The target was a type II toxin-antitoxin system death-on-curing family toxin from a Rhodothermaceae bacterium.

Target sequence: MITRDHYRVELRDALRANQLAVGAKSRVLRESDLLSALGRPYHGYHESIYEKAAALVHAIIFNHAFFDGNKRTALYLVELLLKKSGYKLLGSDAEIYQNFCFVAAGKLSYEGLKEWLESIIVPLD

Starting antibody Fv (heavy chain H: and light chain L:, each numbered sequentially; target residues have no prefix): VH: EVQLVESGGGLVQPGGSLRLSCAASGFTIDDYAIHWVRQAPGKGLEWVGAIRLSRDTTNYADSVKGRFTISADTSKNTAYLQMNSLRAEDTAVYYCARYNFLFDDADSAYWGQGTLVTVSS VL: DIQMTQSPSSLSASVGDRVTITCRASQVLINSLAWYQQKPGKAPKLLIYAANKLQSGVPSRFSGSGSGTDFTLTISSLQPEDFATYYCQQYYSYPYTFGQGTKVEIK

Predicted structure:
């Protein structure tokens, strides 16, 4: 599958990101959930960088793909997706953390997450 | 034993320039936003700006935009505040700080001891 | 930008008194609010983050409450070492902003 302008986050990226997040405690909780989350941006109609970023973050956090560190892992992965696709993430750490917590609690939908990401994702200079 | 140590303060004339350093130890500056906060003599706290290296972003207060630049050198684990076109109202103690709100850590915000900048003719 | 309005600007109280300081944001923060204590010649010290979470090592007589736009720092029984200036700070969005401070003086 060819994605036109956007980097495709791979399993090795996710495993390394979780290792960075929690060190020796790094562990996939359910491999099928992780693979589903990583594939989510490239299923269906996620064309824009905002749609792909939202799909990735929502799936990693909400599906609880790792035993621990899912929010931190999602951040590392979306930063990787954005950087390699020619974008960067604005916003303070607290703003990002609060939105990710809302995703984890089921209080921020994919659509809400996408709208917020549209306000803080900008092209690299 | 997280530490932040500011240096580079001093006396400078209006219109001059000065570079402050924030040397970090006990953590890697790639992992956190590093903030500059200042306090004029007898006044309250004013946020100056921040750098987030992992996202390649800088942000500034309107009062310093276009005059101040925040940068970092990861090999020295040090952030910098370059201050140009200095004015008398920039006279303050300048602090660097690390906030840790991202990872559910119980870590406090860490502040350096501050370095005094005096802008006077 | 989000303005933070702190009240009162100063107060005097006796040891053992309950002290309440308020802070109002010009926009909704949810809970991205911190409280700091600053003593003369020292850097600020974090007391409360996320509106109501006590920082490690801070005495339990300090507490925070509120959400949205209206926030309160409470010192349940003022001690001599609590003489200081207190600041609220929003950290929801850049630029970060502080309240103007509340000086607490011990009678």
């Amino acid at each position: 599958m060819i994605t036109r302008d956007h980097y495709r986050v791979e399993l090795r990226d996710a495993l390394r990101a979780n290792q960075l997040a929690v060190g020796a405690k790094s562990r996939v909780l359910r491999e099928s959930d992780l693979l589903s989350a990583l594939g989510r941006p490239y299923h269906g109609y996620h064309e824009s960088i905002y749609e792909k970023a939202a799909a990735l973050v929502h799936a990693i956090i909400f599906n609880h793909a790792f035993f621990d560190g899912n929010k931190r892992t999602a951040l590392y992965l979306v930063e990787l997706l954005l950087k390699k696709s020619g974008y960067k993430l604005l916003g303070s750490d607290a703003e990002i953390y609060q939105n990710f917590c809302f995703v984890a609690a089921g209080k921020l939908s994919y659509e809400g997450l996408k709208e917020w990401l549209e306000s803080i994702i900008v092209p690299l200079d | 034993e997280v530490q932040l140590v500011e240096s580079g303060g001093g006396l400078v004339q209006p219109g001059g320039s000065l570079r402050l350093s924030c040397a970090a130890s006990g953590f890697t500056i790639d992992d956190y936003a590093i903030h500059w906060v200042r306090q004029a003599p007898g006044k309250g706290l004013e946020w100056v700006g921040a750098i987030r290296l992992s996202r390649d972003t800088t942000n500034y207060a309107d009062s310093v935009k276009g005059r101040f630049t925040i940068s970092a050198d990861t090999s020295k684990n040090t952030a910098y505040l370059q201050m140009n076109s200095l004015r008398a109202e920039d006279t303050a103690v300048y602090y660097c700080a690390r906030y840790n709100f991202l990872f559910d850590d119980a870590d406090s915000a860490y502040w350096g001891q501050g370095t005094l900048v005096t802008v006077s003719s | 930008d989000i303005q933070m309005t702190q009240s009162p600007s100063s107060l005097s109280a006796s040891v053992g008194d309950r002290v309440t300081i308020t802070c109002r944001a010009s926009q909704v923060l949810i809970n991205s609010l911190a409280w700091y204590q600053q003593k003369p010649g020292k850097a600020p010290k974090l007391l409360i983050y996320a509106a109501n979470k006590l920082q490690s090592g801070v005495p339990s007589r300090f507490s925070g409450s509120g959400s949205g736009t209206d926030f309160t720092l409470t010192i349940s029984s003022l001690q001599p070492e609590d003489f200081a200036t207190y600041y609220c700070q929003q950290y929801y969005s850049y630029p970060y902003t502080f309240g103007q401070g509340t000086k607490v003086e011990i009678k």

All structures and binding effects described here were predictions from computer-built interfaces, and none was measured.

## Mutant 1: L:Tyr91→Ile

Per the model, L:Tyr91→Ile in CDR-L3 moved binding neither up nor down relative to the starting design, which remained the template. The tyrosine had packed against Ala94, on a target helix, whereas the smaller isoleucine only grazed it. Elsewhere, H:Arg52 gained a salt bridge to Glu79, while H:Arg55 lost its packing on Ile96 and L:Tyr92 its packing on Glu95. Either these shifts balanced out or the contact with Ala94 mattered little.

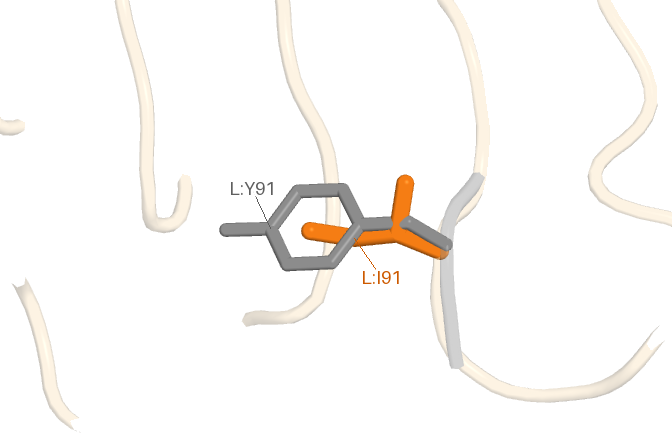
The L:Tyr91→Ile site, with the old binder laid onto the new pose, the old side chain in gray and the new in orange; target residues, blue in these close-ups, are too distant to appear. The close-ups each come from a single predicted structure, whose polar contacts are dashed; the description keeps to bonds found in a majority of the models.

## Mutant 2: L:Ser32→Asp

The predicted outcome for L:Ser32→Asp in CDR-L1 was a large loss against the template, and the change was dropped. Serine had formed a hydrogen bond with Gln98. The mutant could not be placed on the target with confidence, so its contacts offered no explanation. One possibility is that a carboxylate, which cannot donate hydrogen bonds and is costly to bury, was ill suited to a helix already carrying Asp93 and Glu95.

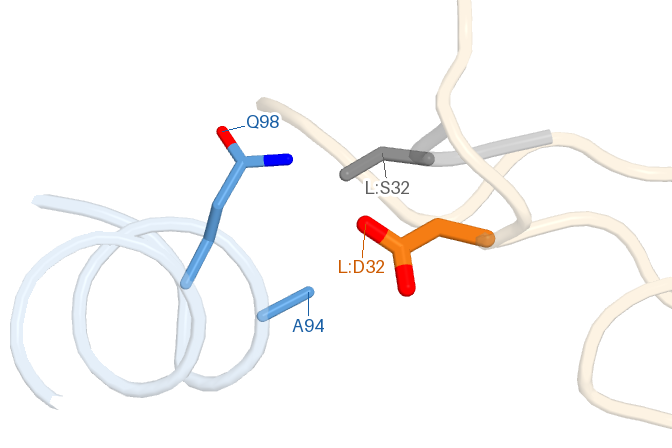
L:Ser32→Asp, shown with target Ala94 and Gln98.

## Mutant 3: H:Phe103→Leu

Following H:Phe103→Leu in CDR-H3, the modelled complex was about as stable as before, so the template stood. Phenylalanine had rested against Arg72, and leucine lay against Cys101 instead. The neighboring H:Leu102 took over the contact with Arg72 while giving up its own with Asp93. The loop seemed able to redistribute its hydrophobic contacts at little net cost.

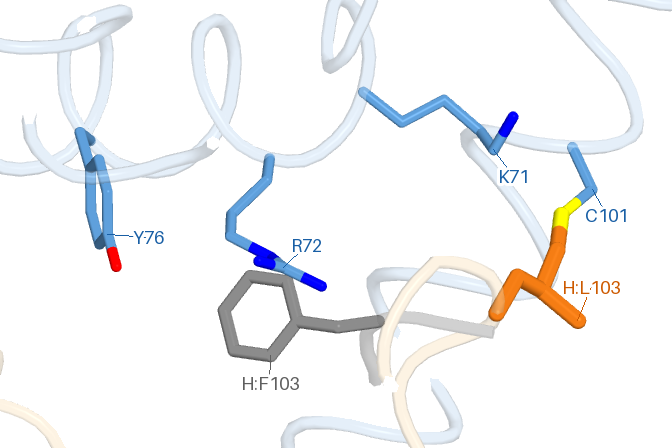
H:Phe103→Leu, shown with target Lys71, Arg72, Tyr76 and Cys101.

## Mutant 4: H:Thr57→Ala

With H:Thr57→Ala in CDR-H2, predicted binding stayed level with the template, and the change was not kept. Threonine had packed against Lys88 on a target strand, but alanine made only glancing contact with Leu89 and Leu90. H:Phe103 picked up packing on Leu75 and Phe100, and H:Arg55 came away from Ile96. The threonine appeared dispensable, although the new CDR-H3 contacts could have masked a small cost.

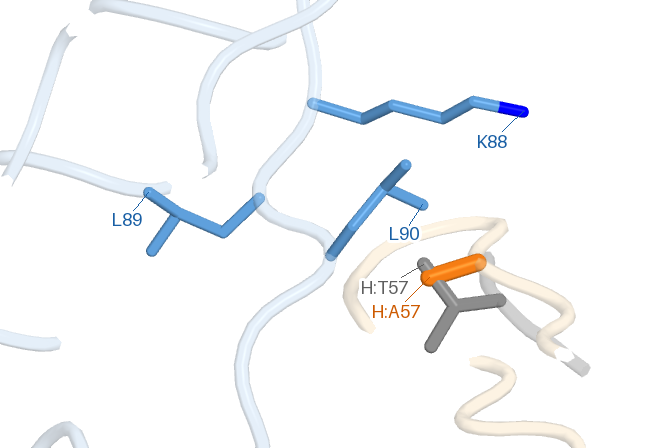
H:Thr57→Ala, shown with target Lys88, Leu89 and Leu90.

## Mutant 5: L:Ser93→Arg

For L:Ser93→Arg in CDR-L3, the computed result was a gain in binding over the template. The short serine had only brushed target Ser92. Arginine reached Glu95, packing against it and forming a salt bridge. Its long, flexible chain and positive tip suit an acidic side chain that lies beyond a serine's reach, and this pairing probably accounted for the gain. The mutant became the new template.

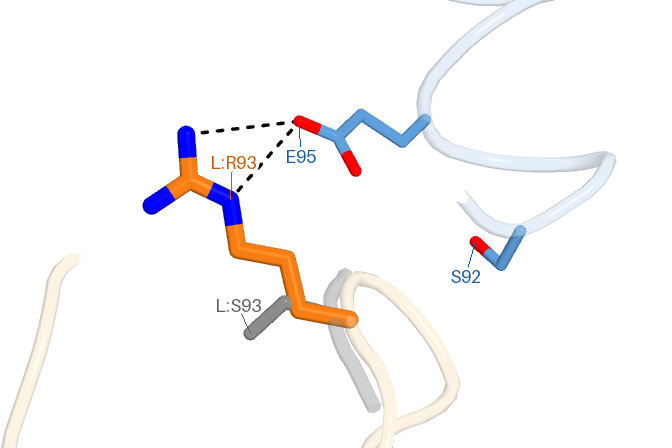
L:Ser93→Arg, shown with target Ser92 and Glu95.

## Mutant 6: H:Thr57→Ser

After H:Thr57→Ser, the complex was predicted to be about as stable as the template, which was retained. Serine kept the hydroxyl but lacked the methyl group of threonine. Like alanine, it gave up the packing on Lys88 and just skimmed Leu89 and Leu90. Together, the two mutants suggested that this packing contributed little.

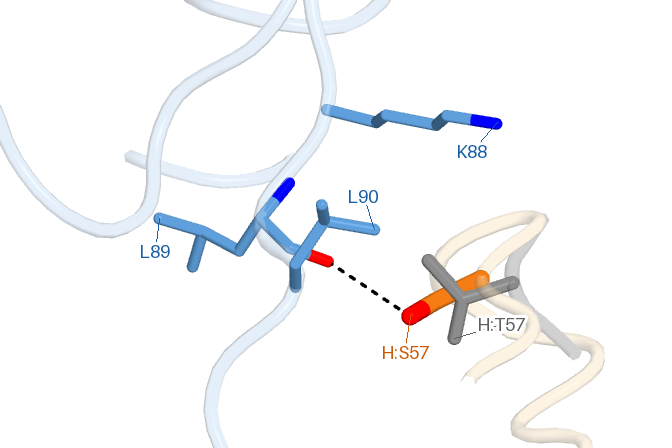
H:Thr57→Ser, shown with target Lys88, Leu89 and Leu90.

## Mutant 7: L:Ile30→Phe

In the model, L:Ile30→Phe in CDR-L1 moved binding upward from the template. Isoleucine had packed on Gln98 and Phe102 of the target helix, and phenylalanine packed on the same pair. Meanwhile, L:Asn31 and L:Ser32 both lost their hydrogen bonds to Gln98, so the pattern of contacts alone did not explain the gain. A broad aromatic ring may have covered this patch more fully, particularly against the ring of target Phe102. The change was carried forward alongside L:Arg93.

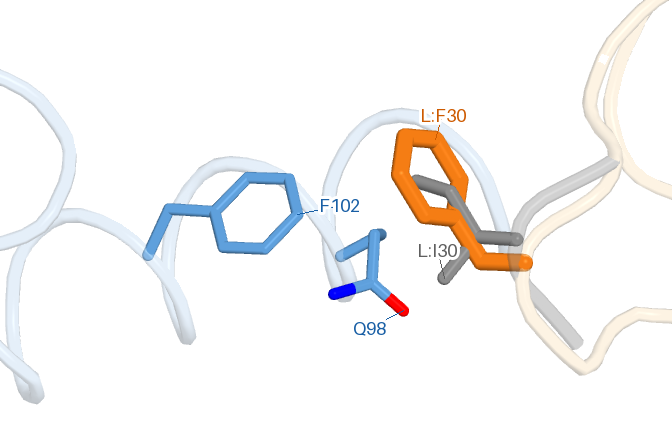
L:Ile30→Phe, shown with target Gln98 and Phe102.

## Mutant 8: H:Phe103→Leu on the updated template

The predicted outcome for H:Phe103→Leu, this time against the template bearing L:Arg93 and L:Phe30, was a loss. Here the phenylalanine had packed against Lys71, Arg72, Leu75 and Tyr97, and had also made a backbone hydrogen bond with Arg72. Leucine kept only the packing on Arg72, and it was not adopted.

The same change had been neutral in mutant 3, when the ring packed on Arg72 alone. It probably cost more now because the ring had more to lose, which illustrated why a result on one template need not hold on another.

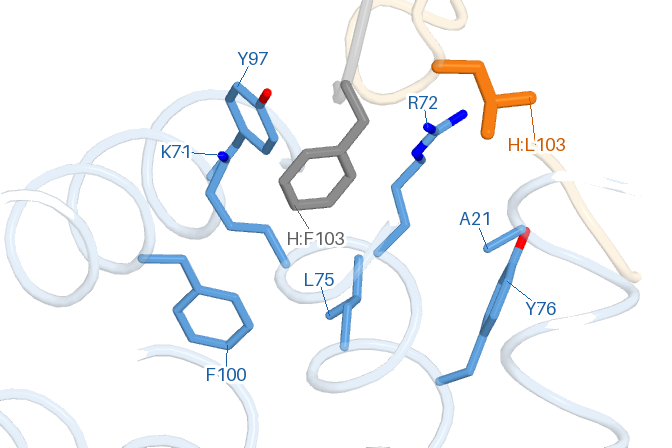
H:Phe103→Leu, shown with target Ala21, Lys71, Arg72, Leu75, Tyr76, Tyr97 and Phe100.

## Mutant 9: L:Tyr92→Ser

Following L:Tyr92→Ser in CDR-L3, the modelled complex was far less stable than the template. Tyrosine had lain across Ala94, Glu95 and Gln98 and made a backbone hydrogen bond with target Ser92. Serine retained only faint contact with Ser92, Ala94 and Glu95. The large ring probably both covered the helix surface and held the loop in position for the hydrogen bond, which a small hydroxyl side chain could not do. Tyrosine stayed.

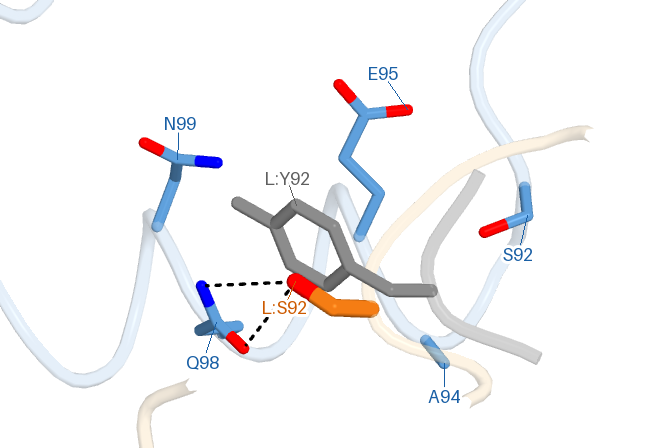
L:Tyr92→Ser, shown with target Ser92, Ala94, Glu95, Gln98 and Asn99.

## Mutant 10: H:Phe101→Tyr

According to the model, H:Phe101→Tyr in CDR-H3 neither raised nor lowered binding relative to the template. Phenylalanine had been at the very limit of contact with Asp93, and tyrosine had no consistent contact with the target. The added hydroxyl apparently found no partner there, and the change was left out.

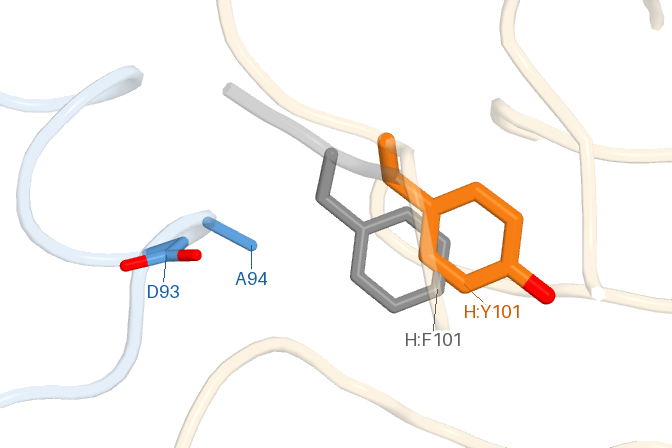
H:Phe101→Tyr, shown with target Asp93 and Ala94.

## Mutant 11: H:Leu102→Gly

Measured only in the model, the outcome for H:Leu102→Gly in CDR-H3 was a gain over the template. Leucine had packed against Asp93, whereas glycine merely approached Tyr97. Elsewhere, L:Tyr92 gained a hydrogen bond between its backbone and that of Glu95, and H:Arg55 lost its packing on Glu79.

A hydrophobic side chain is a poor partner for a carboxylate, so removing it may have relieved an awkward contact. Glycine's flexibility may also have let the antibody settle more closely against the helix. This mutant became the template.

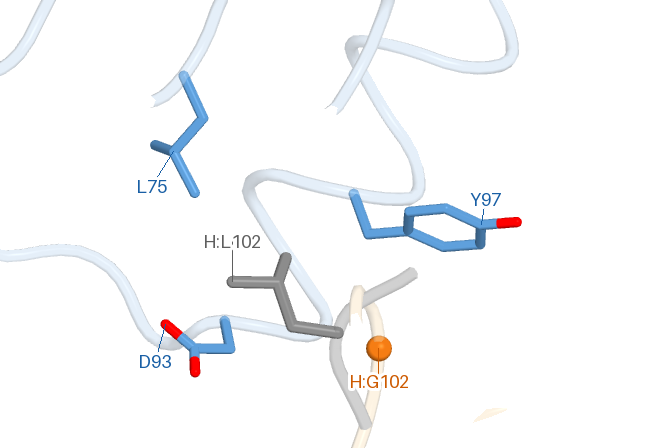
H:Leu102→Gly, shown with target Leu75, Asp93 and Tyr97.

## Mutant 12: H:Ala33→Ser

With H:Ala33→Ser in CDR-H1, the predicted stability of the complex was about equal to that of the template. Neither residue made lasting contact with the target, so the new hydroxyl had no evident role in binding. L:Tyr92 gained packing on Ala94, but without a discernible benefit, and alanine was kept.

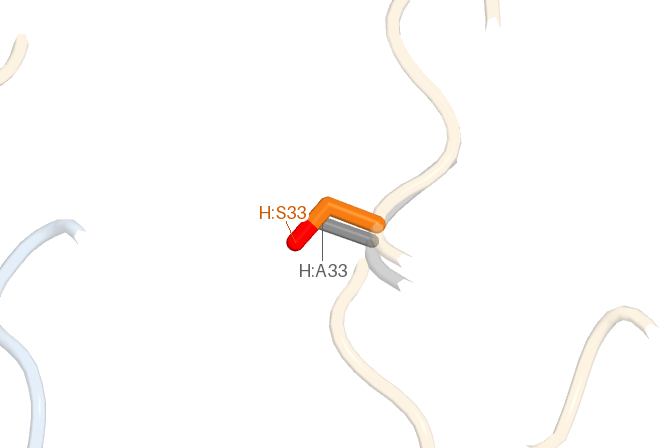
The H:Ala33→Ser site, with no target residue near enough to be drawn.

## Mutant 13: L:Tyr92→His

Per the model, L:Tyr92→His moved binding downward from the template. Tyrosine had packed on Glu95 and Gln98, with backbone hydrogen bonds to Ser92 and Glu95. Histidine kept only a slight touch on Glu95. H:Arg55 regained packing on Glu79 and L:Tyr96 formed a hydrogen bond to Ser92, but these evidently did not compensate. As with serine, a smaller side chain seemed unable to span the helix surface, and the change was discarded.

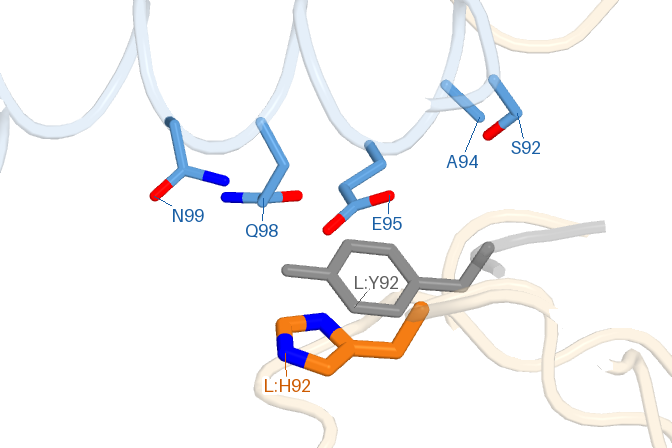
L:Tyr92→His, shown with target Ser92, Ala94, Glu95, Gln98 and Asn99.

## Mutant 14: H:Thr58→Ile

The computed outcome for H:Thr58→Ile in CDR-H2 was a wash against the template, which stayed as it was. Neither threonine nor isoleucine engaged the target in a sustained way. Replacing a hydroxyl with a hydrophobic group presumably made no difference because there was no target surface for it to cover.

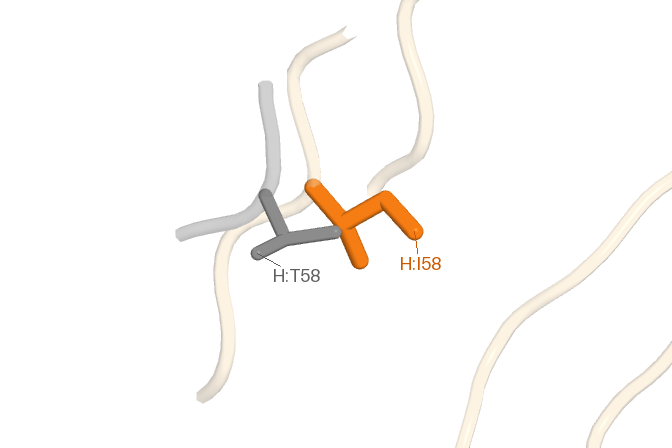
The H:Thr58→Ile site, with no target residue near enough to be drawn.

## The resulting design and the target's preferences

The best design overall was mutant 11, which combined L:Ser93→Arg, L:Ile30→Phe and H:Leu102→Gly. It was predicted to bind far better than the starting design, and its interface was modelled with confidence.

Final sequence: VH: EVQLVESGGGLVQPGGSLRLSCAASGFTIDDYAIHWVRQAPGKGLEWVGAIRLSRDTTNYADSVKGRFTISADTSKNTAYLQMNSLRAEDTAVYYCARYNFGFDDADSAYWGQGTLVTVSS VL: DIQMTQSPSSLSASVGDRVTITCRASQVLFNSLAWYQQKPGKAPKLLIYAANKLQSGVPSRFSGSGSGTDFTLTISSLQPEDFATYYCQQYYRYPYTFGQGTKVEIK

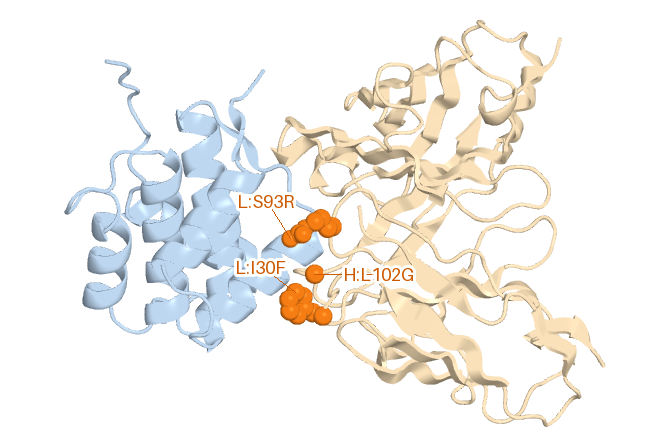
The whole final complex, with the target in pale blue, the binder in pale orange and the side chains that differ from the start as orange spheres.

The predictions favored large aromatic side chains against the target's helices. L:Phe30 covered Gln98 and Phe102, while L:Tyr92 lay on Glu95 and Gln98 and made backbone hydrogen bonds to Ser92 and Glu95. H:Phe103 packed among Lys71, Arg72, Leu75, Ile96, Tyr97 and Phe100. Beside it, at H:102, glycine was preferred to leucine.

The predictions also favored complementary charge, most directly in the pairing of L:Arg93 with Glu95. The final model had further salt bridges from H:Arg52 to Asp93, H:Arg55 to Glu79 and Asp93, and H:Asp105 to Arg72. Those binder positions were never varied, so their importance was untested, as was that of L:Tyr94 and L:Tyr96 against the Gly91–Ser92 loop.

The changes tried at H:33, H:57, H:58, H:101 and L:91 made little predicted difference. The ones to avoid, by these predictions, were an aspartate at L:32, a smaller side chain at L:92, and the loss of the ring at H:103 once it was well seated against the target.